Interviewer: What chemical problem does this site pose?

Designer: The target, a putative phosphoserine phosphatase 2 from Acidobacteriota, offers the exposed edge of a β-strand. A binder has to satisfy its backbone hydrogen-bonding groups while accommodating the greasy and charged side chains around it. Every structure and binding effect here is computed, and none is measured.

Interviewer: The target sequence is: MTPLFLLRHGPTSASASGAPLGRLDLSVNADGQAAWPSVKAYLQQLGIQRVLTSELQRARVHALDLGLPCLVLKDLGEQAFGEWEGLPWDQVPGAETYFQNPVLGTPPGGESFARCASRALLAVQGALDGEQSTLVLAHGGPLRAILAHFLGLGLERALDLAWQPFGLTKLEVFGPNRAVLRYHNLPLA

The starting minibinder, 66 residues long, is: MKYALIIYELNGKPKVKILEAEDYDELWEKFEKAEEELEAKGARGVKYLQGSNMTPEKLLEFLRRR

Predicted starting complex, target first:
Amino acid sequence: MTPLFLLRHGPTSASASGAPLGRLDLSVNADGQAAWPSVKAYLQQLGIQRVLTSELQRARVHALDLGLPCLVLKDLGEQAFGEWEGLPWDQVPGAETYFQNPVLGTPPGGESFARCASRALLAVQGALDGEQSTLVLAHGGPLRAILAHFLGLGLERALDLAWQPFGLTKLEVFGPNRAVLRYHNLPLA
Amino acid sequence: MKYALIIYELNGKPKVKILEAEDYDELWEKFEKAEEELEAKGARGVKYLQGSNMTPEKLLEFLRRR
Repeated sequence: MTPLFLLRHGPTSASASGAPLGRLDLSVNADGQAAWPSVKAYLQQLGIQRVLTSELQRARVHALDLGLPCLVLKDLGEQAFGEWEGLPWDQVPGAETYFQNPVLGTPPGGESFARCASRALLAVQGALDGEQSTLVLAHGGPLRAILAHFLGLGLERALDLAWQPFGLTKLEVFGPNRAVLRYHNLPLA
Repeated sequence: MKYALIIYELNGKPKVKILEAEDYDELWEKFEKAEEELEAKGARGVKYLQGSNMTPEKLLEFLRRR
């Protein structure tokens, strides 16, 4: 079985409010930057051989700082929330309706979670080799989709997975859609 | 000198381009410019590969193991 680690990027200025960021290219905040050296040290003990990440700096900068071979994949970017990006949810028109069907609900100028999940899975499936221990450092949407895929969860149940900034999940992959879940959302900071 | 690879598909054929720069921030800036130019020429699936102090030979070796 091959280890697959899934790590959500560190906190941003929007983390306290939970505002949807999508493609908005915020960096990890000061608390997250201060925590990164100890998070990095923990990751370096896991025998990770390669890294996959998105182009968004809140994931990319730390992924590249690990020094391992790191592949930056556009399709691992967070779900696009379009016109809602950067707004606290209590300021988003139609938020209540969106949460009644968040898998297919599509923010204006954005994409559904289903679309995000499809592109993230294709990107990971195209990049995994079945041999190397891999870290995916990315965002809540893509990571939930990846975890759900390997556990046989539907996308509605994928959205039920809690995931904090710098939360680490470990899978041991033994098939193209099969893995053992060792732990989920281990807080590294 | 630091190195990275751009990996892409153009006209149905896989391609690789080597980037070099004095530091990693400059490498990323070169990638962003190169990505824009490649996409304008019809390139698809543009990806970036980097590792600390990896030579082009080591990066290519990593890519071939995929």

How do they meet?

Designer: The binder's third strand runs along that edge, with Y48 and Q50 pairing backbone to backbone with target V72 and C70. In the following loop, S52 bonds to target G67. On the first helix, W28 rests against target R60 and V72, while E35 and E39 form salt bridges with target K74. Binder M54 and F62 cover target P69.

Interviewer: Is a variant with Q50->R and S52->E expected to keep, gain or lose binding?

Designer: It is likely to gain, and it becomes the incumbent, our best design so far. Both positions keep their backbone bonds, and binder R50 adds a hydrogen bond to the backbone of target L64, although binder L49 loses touch with target P69. The arginine's reach plausibly helps, but the mutations arrive together, so neither gets sole credit.

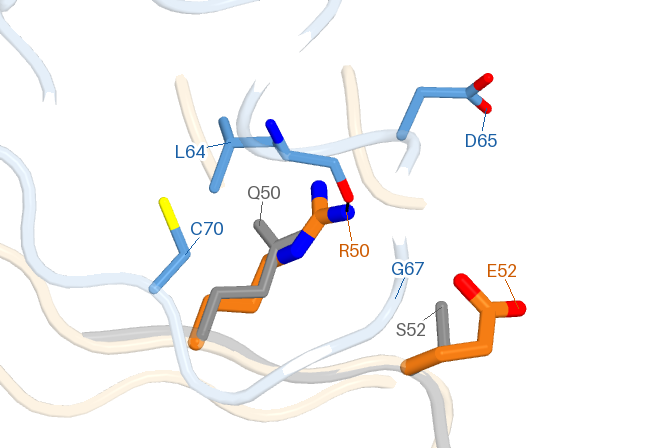
Q50->R and S52->E near target L64, G67 and C70, with old side chains gray, new ones orange and target residues blue. Throughout, dashed lines are the polar contacts of just the one model drawn; the description keeps to bonds found in a majority of the models.

Interviewer: Rank E39->M with G51->D against the incumbent.

Designer: The incumbent is predicted to bind far more strongly, and the variant has no reliable pose. Methionine cannot replace the salt bridge to target K74. Binder G51 only grazes target G67, L68 and P69, so aspartate may crowd a close approach.

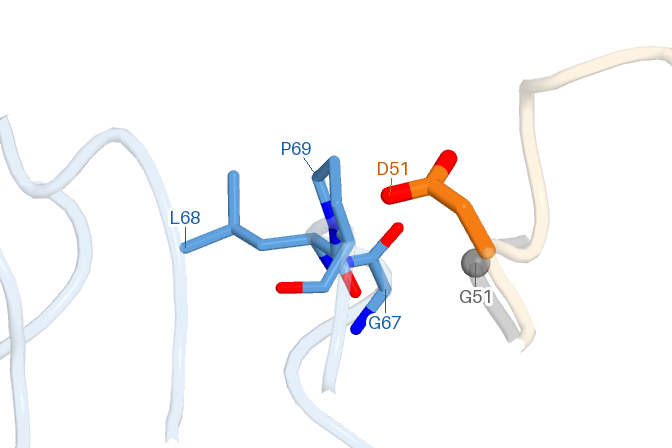
G51->D, superposed on the incumbent's pose, beside target G67, L68 and P69.

Interviewer: Is binding impaired by K47->R, G51->S, R65->A and R66->L?

Designer: Yes, in the prediction. Binder R47 keeps contact with target L73 but loses L71. S51 gains a hydrogen bond to the backbone of target G67, while position 65 stays peripheral. L66 lies against the target's R50, removing a like-charge pairing but giving up a bond to the backbone of target G126. The gains apparently fail to cover the losses.

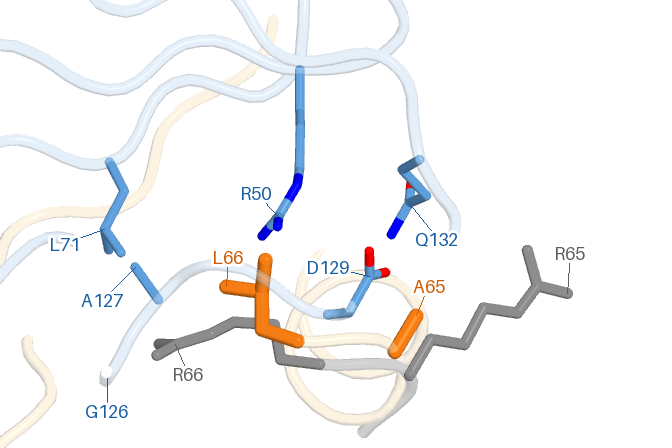
R66->L and R65->A near target R50, G126, D129 and Q132.

Interviewer: Is G51->I with F62->Y a neutral change?

Designer: No, it is predicted to be very detrimental, with no trustworthy placement. Isoleucine puts branched bulk where the binder had no side chain, and tyrosine adds a hydroxyl to a ring that sat against target R50 and P69. Either could disturb the fit.

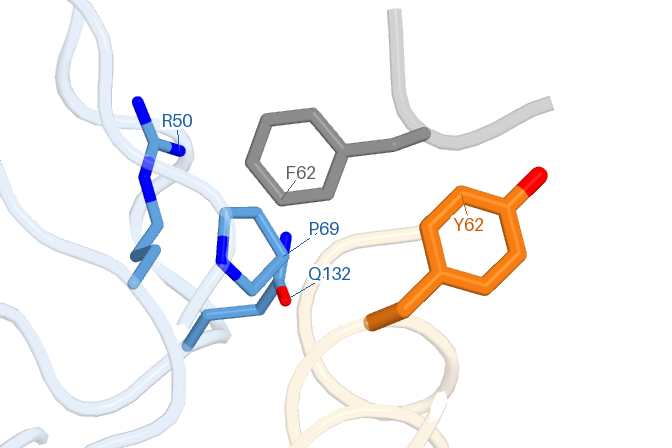
F62->Y, superposed on the incumbent's pose, near target R50, P69 and Q132.

Interviewer: Give a verdict on Y48->Q with R50->Q: tighter, looser or the same?

Designer: Much looser, as modelled, and the docking is uncertain. The binder gives up the ring covering target L64 and V72, along with the arginine that bonds to L64. The starting design docks with Q50, so losing the ring probably contributes.

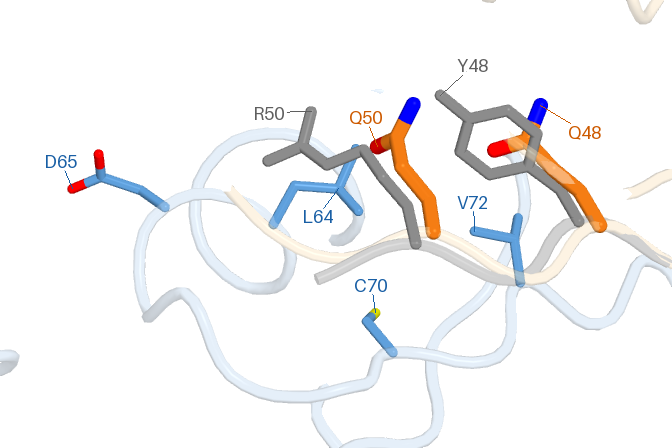
R50->Q and Y48->Q beside target L64, C70 and V72.

Interviewer: Do W28->F, L49->D, M54->Q and R66->W reduce affinity?

Designer: Yes, predicted affinity falls steeply, and no convincing complex emerges. Binder L49 lay against target C70 and L71, and M54 against P69, so polar replacements seem ill suited. The smaller ring at 28 and the bulk at 66 further obscure the cause.

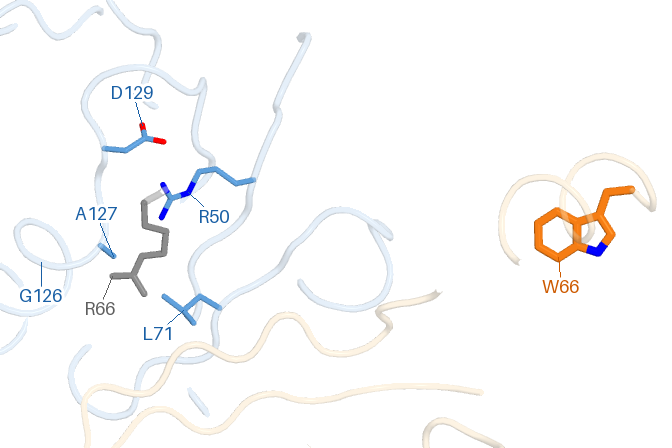
R66->W, superposed on the incumbent's pose, near target R50, L71 and G126.

Interviewer: What is expected from E35->W, G51->F, M54->L and R66->W?

Designer: A large likely loss of binding, without a dependable pose. Binder E35 and G51 made only glancing contacts, but that need not mean there is room for aromatic rings. The contacts of M54 with target P69 and R66 with target G126 are also at stake.

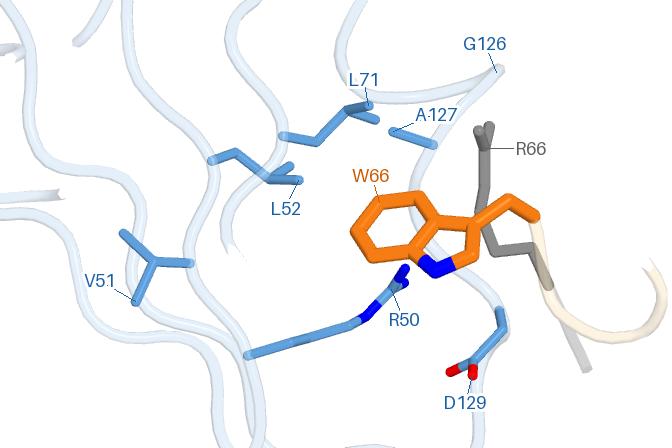
R66->W beside target R50, L71, G126 and A127.

Interviewer: Which binds more strongly, the incumbent or L49->K with R50->Q?

Designer: The incumbent, by a wide computed margin, and the variant cannot be placed with confidence. Lysine brings charge to the leucine's greasy contact with target L71, while glutamine did not bond to target L64 in the starting design. Both may weaken the paired strand.

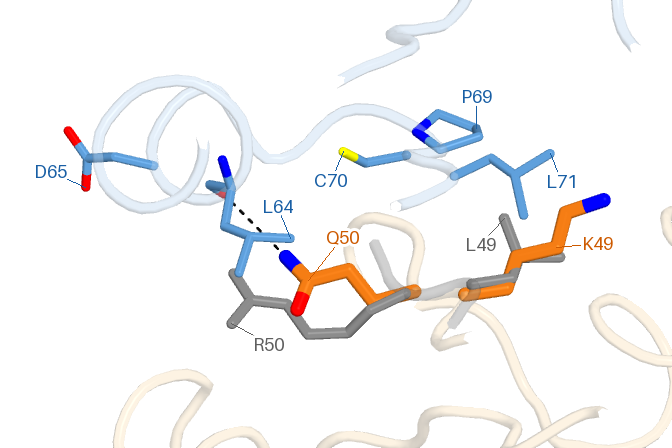
R50->Q and L49->K near target L64, C70 and L71.

Interviewer: Do K47->R and R50->S impair binding?

Designer: Yes, severely, according to the prediction. Binder S50 still pairs with the backbone of target C70, but it neither touches L64 nor bonds to it. R47 again loses target L71. This suggests that backbone pairing needs support from the side chains.

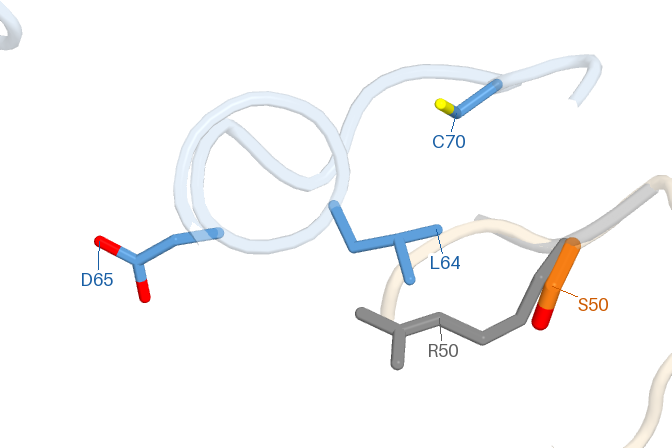
R50->S beside target L64, D65 and C70.

Interviewer: Is G51->E with F62->Y neutral?

Designer: No, the modelled effect is strongly detrimental, and the pose is unresolved. Every replacement of binder G51 so far accompanies a loss, which suggests limited room by target G67 to P69. Yet the tyrosine, facing target R50 and P69, could be responsible both times it appears.

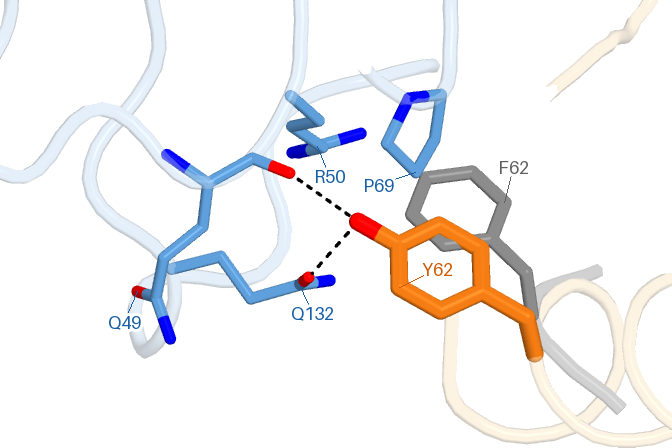
F62->Y near target Q49, R50, P69 and Q132.

Interviewer: Tighter, looser or the same with E35->V and R66->L?

Designer: Looser, by prediction. Binder V35 has no lasting target contact, and the neighbouring E39 loses its salt bridge to target K74. L66 trades the hydrogen bond to target G126 for contact with A127. The lost polar interactions may explain the decline.

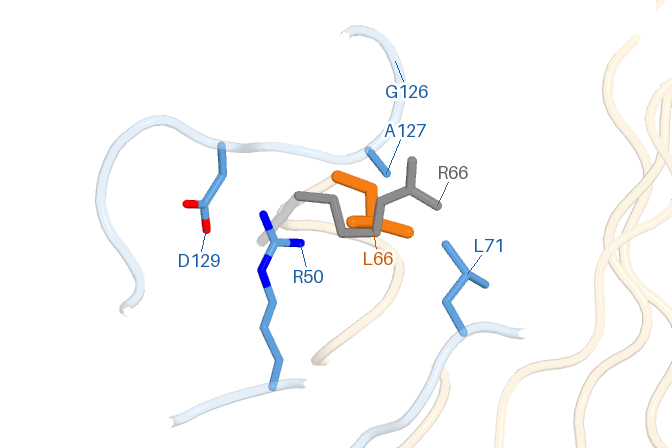
R66->L near target R50, G126 and A127.

Interviewer: Is affinity reduced by W28->F, K47->H, Y48->F and R66->Y?

Designer: Yes, computed affinity drops sharply, leaving no credible pose. Binder W28 and Y48 both covered target V72, K47 lay on L71 and L73, and R66 bonded to G126. Keeping rings at 28 and 48 is not enough here, though the old contacts cannot identify the culprit.

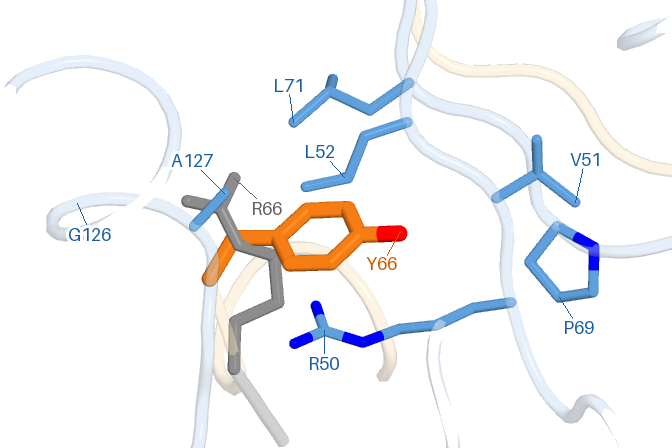
R66->Y near target R50, P69, L71 and G126.

Interviewer: Should N11->D, K47->A, K58->E and F62->E keep, gain or lose binding?

Designer: They are likely to gain, and this variant becomes the incumbent with all these mutations. The contacts do not explain it well. Binder positions 11 and 58 make no steady target contact, A47 only brushes target L71 to L73, and E62 keeps P69 but leaves target R50. A more negative binder may suit the nearby basic residues, but that is inference.

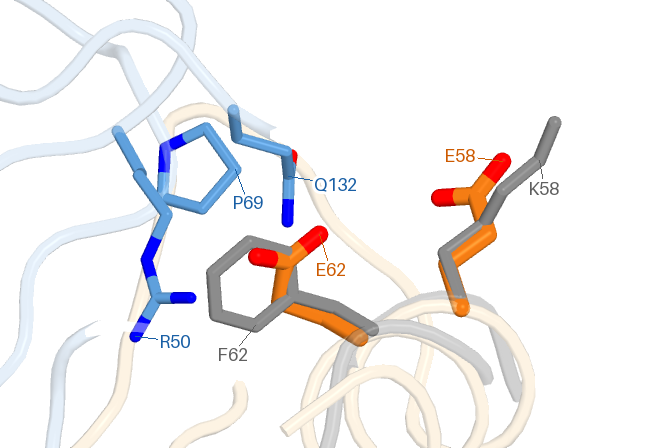
F62->E and K58->E with target R50, P69 and Q132.

Interviewer: Rank R50->M with E52->S against this incumbent.

Designer: The incumbent appears far stronger in the prediction. Binder M50 still lies against target L64 and pairs with C70, and S52 keeps the bond to G67. What disappears is the hydrogen bond to L64, which methionine's side chain cannot donate. That points to the arginine, although the lost charge at 52 may matter too.

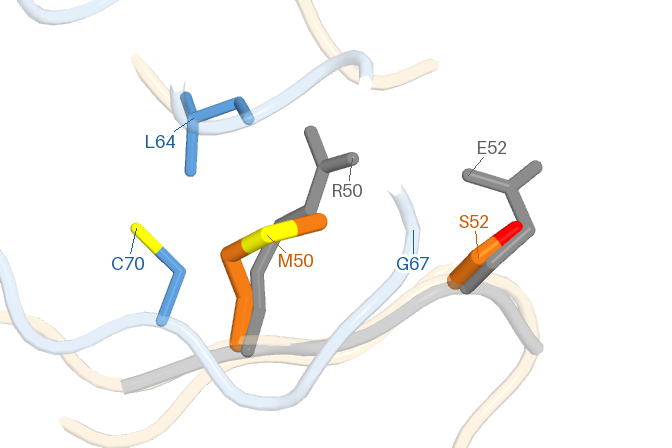
R50->M and E52->S beside target L64, G67 and C70.

Interviewer: Is binding impaired by R50->L with E62->W?

Designer: Yes, heavily, as modelled, with no well-defined complex. Leucine likewise has no side-chain donor for the backbone of target L64, and tryptophan may be too large for the spot by target P69.

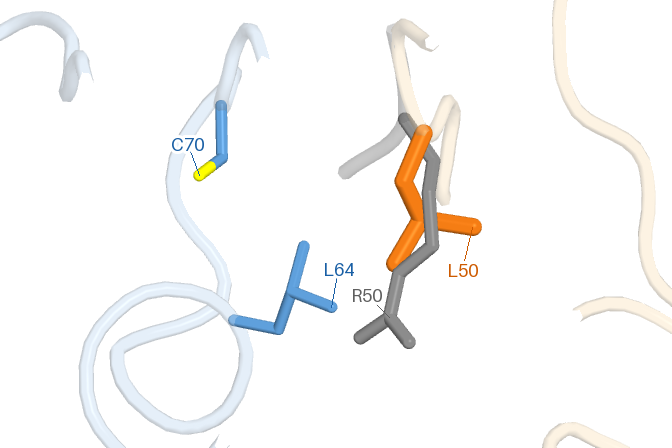
R50->L, superposed on the incumbent's pose, near target L64 and C70.

Interviewer: Is W28->F with E39->R neutral?

Designer: No, it is computed to be highly detrimental. Binder F28 keeps target R60 but no longer reaches V72, and R39 places positive charge beside target K74. Binder E35 also loses its salt bridge to that lysine, and Y48 slips off target L64. Repulsion and poorer packing probably combine.

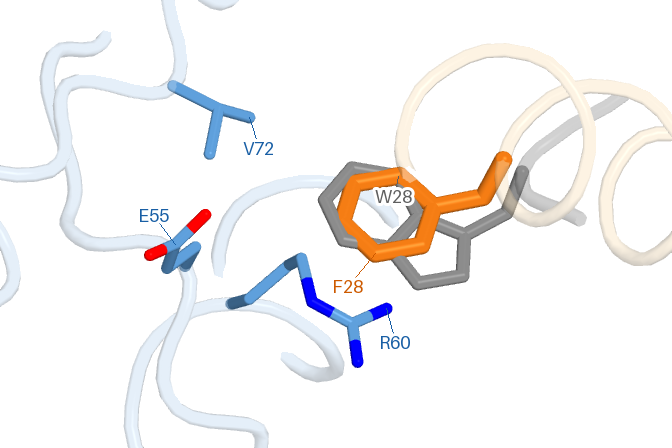
W28->F beside target E55, R60 and V72.

Interviewer: What is the verdict on E39->T, Y48->N, E62->V and R65->Q?

Designer: Much looser in the prediction, with the binder's position left in doubt. Threonine cannot form the salt bridge to target K74, and asparagine lacks the ring that covered target L64 and V72. These seem likelier causes than the changes at 62, by target P69, or at the peripheral 65.

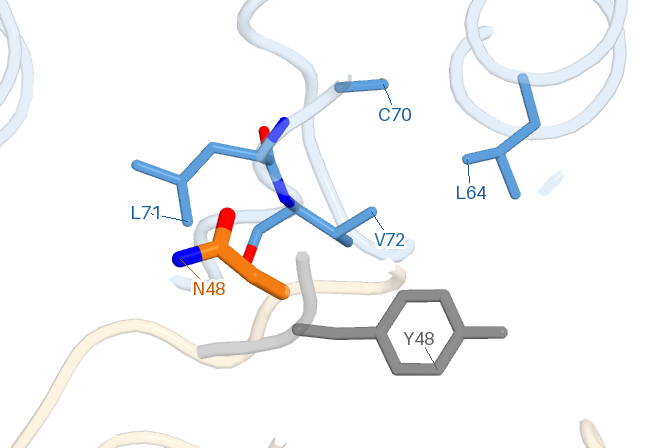
Y48->N, superposed on the incumbent's pose, near target L64, C70 and V72.

Interviewer: Which design is best overall?

Designer: The one carrying N11->D, K47->A, Q50->R, S52->E, K58->E and F62->E. It is predicted to bind better than the start, with a confidently modelled interface.

Its sequence is: MKYALIIYELDGKPKVKILEAEDYDELWEKFEKAEEELEAKGARGVAYLRGENMTPEELLEELRRR

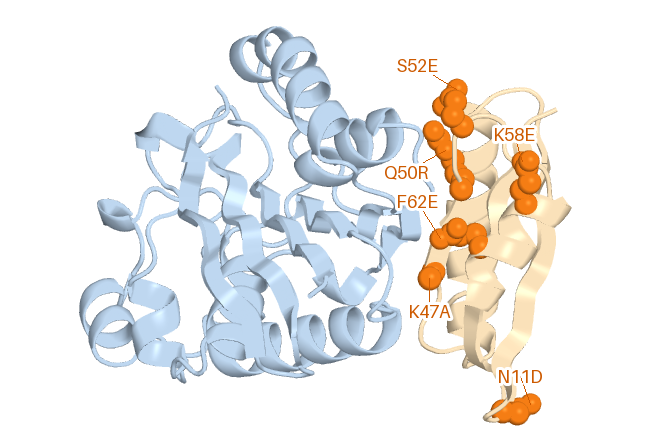
The whole final complex, with the target pale blue, the binder pale orange and side chains that differ from the start as orange spheres.

Interviewer: So what does this target want from a binder?

Designer: The predictions favor backbone pairing from binder positions 48, 50 and 52 to target V72, C70 and G67. They favor arginine at 50, which both lies against target L64 and bonds to its backbone. Binder W28 and Y48 supply large rings over target V72, while L49 and M54 give greasy cover to target L71 and P69. Acids at 35 and 39 suit target K74, and binder R66 bonds to target G126 despite the target arginine nearby. Alanine at 47 and glutamate at 62 are accommodated.

The predictions discourage replacing binder G51 or R50, putting charge at 49, shrinking the rings at 28 and 48, and facing target K74 with positive charge. Every variant combines mutations, so these preferences are inferred from patterns rather than isolated one by one.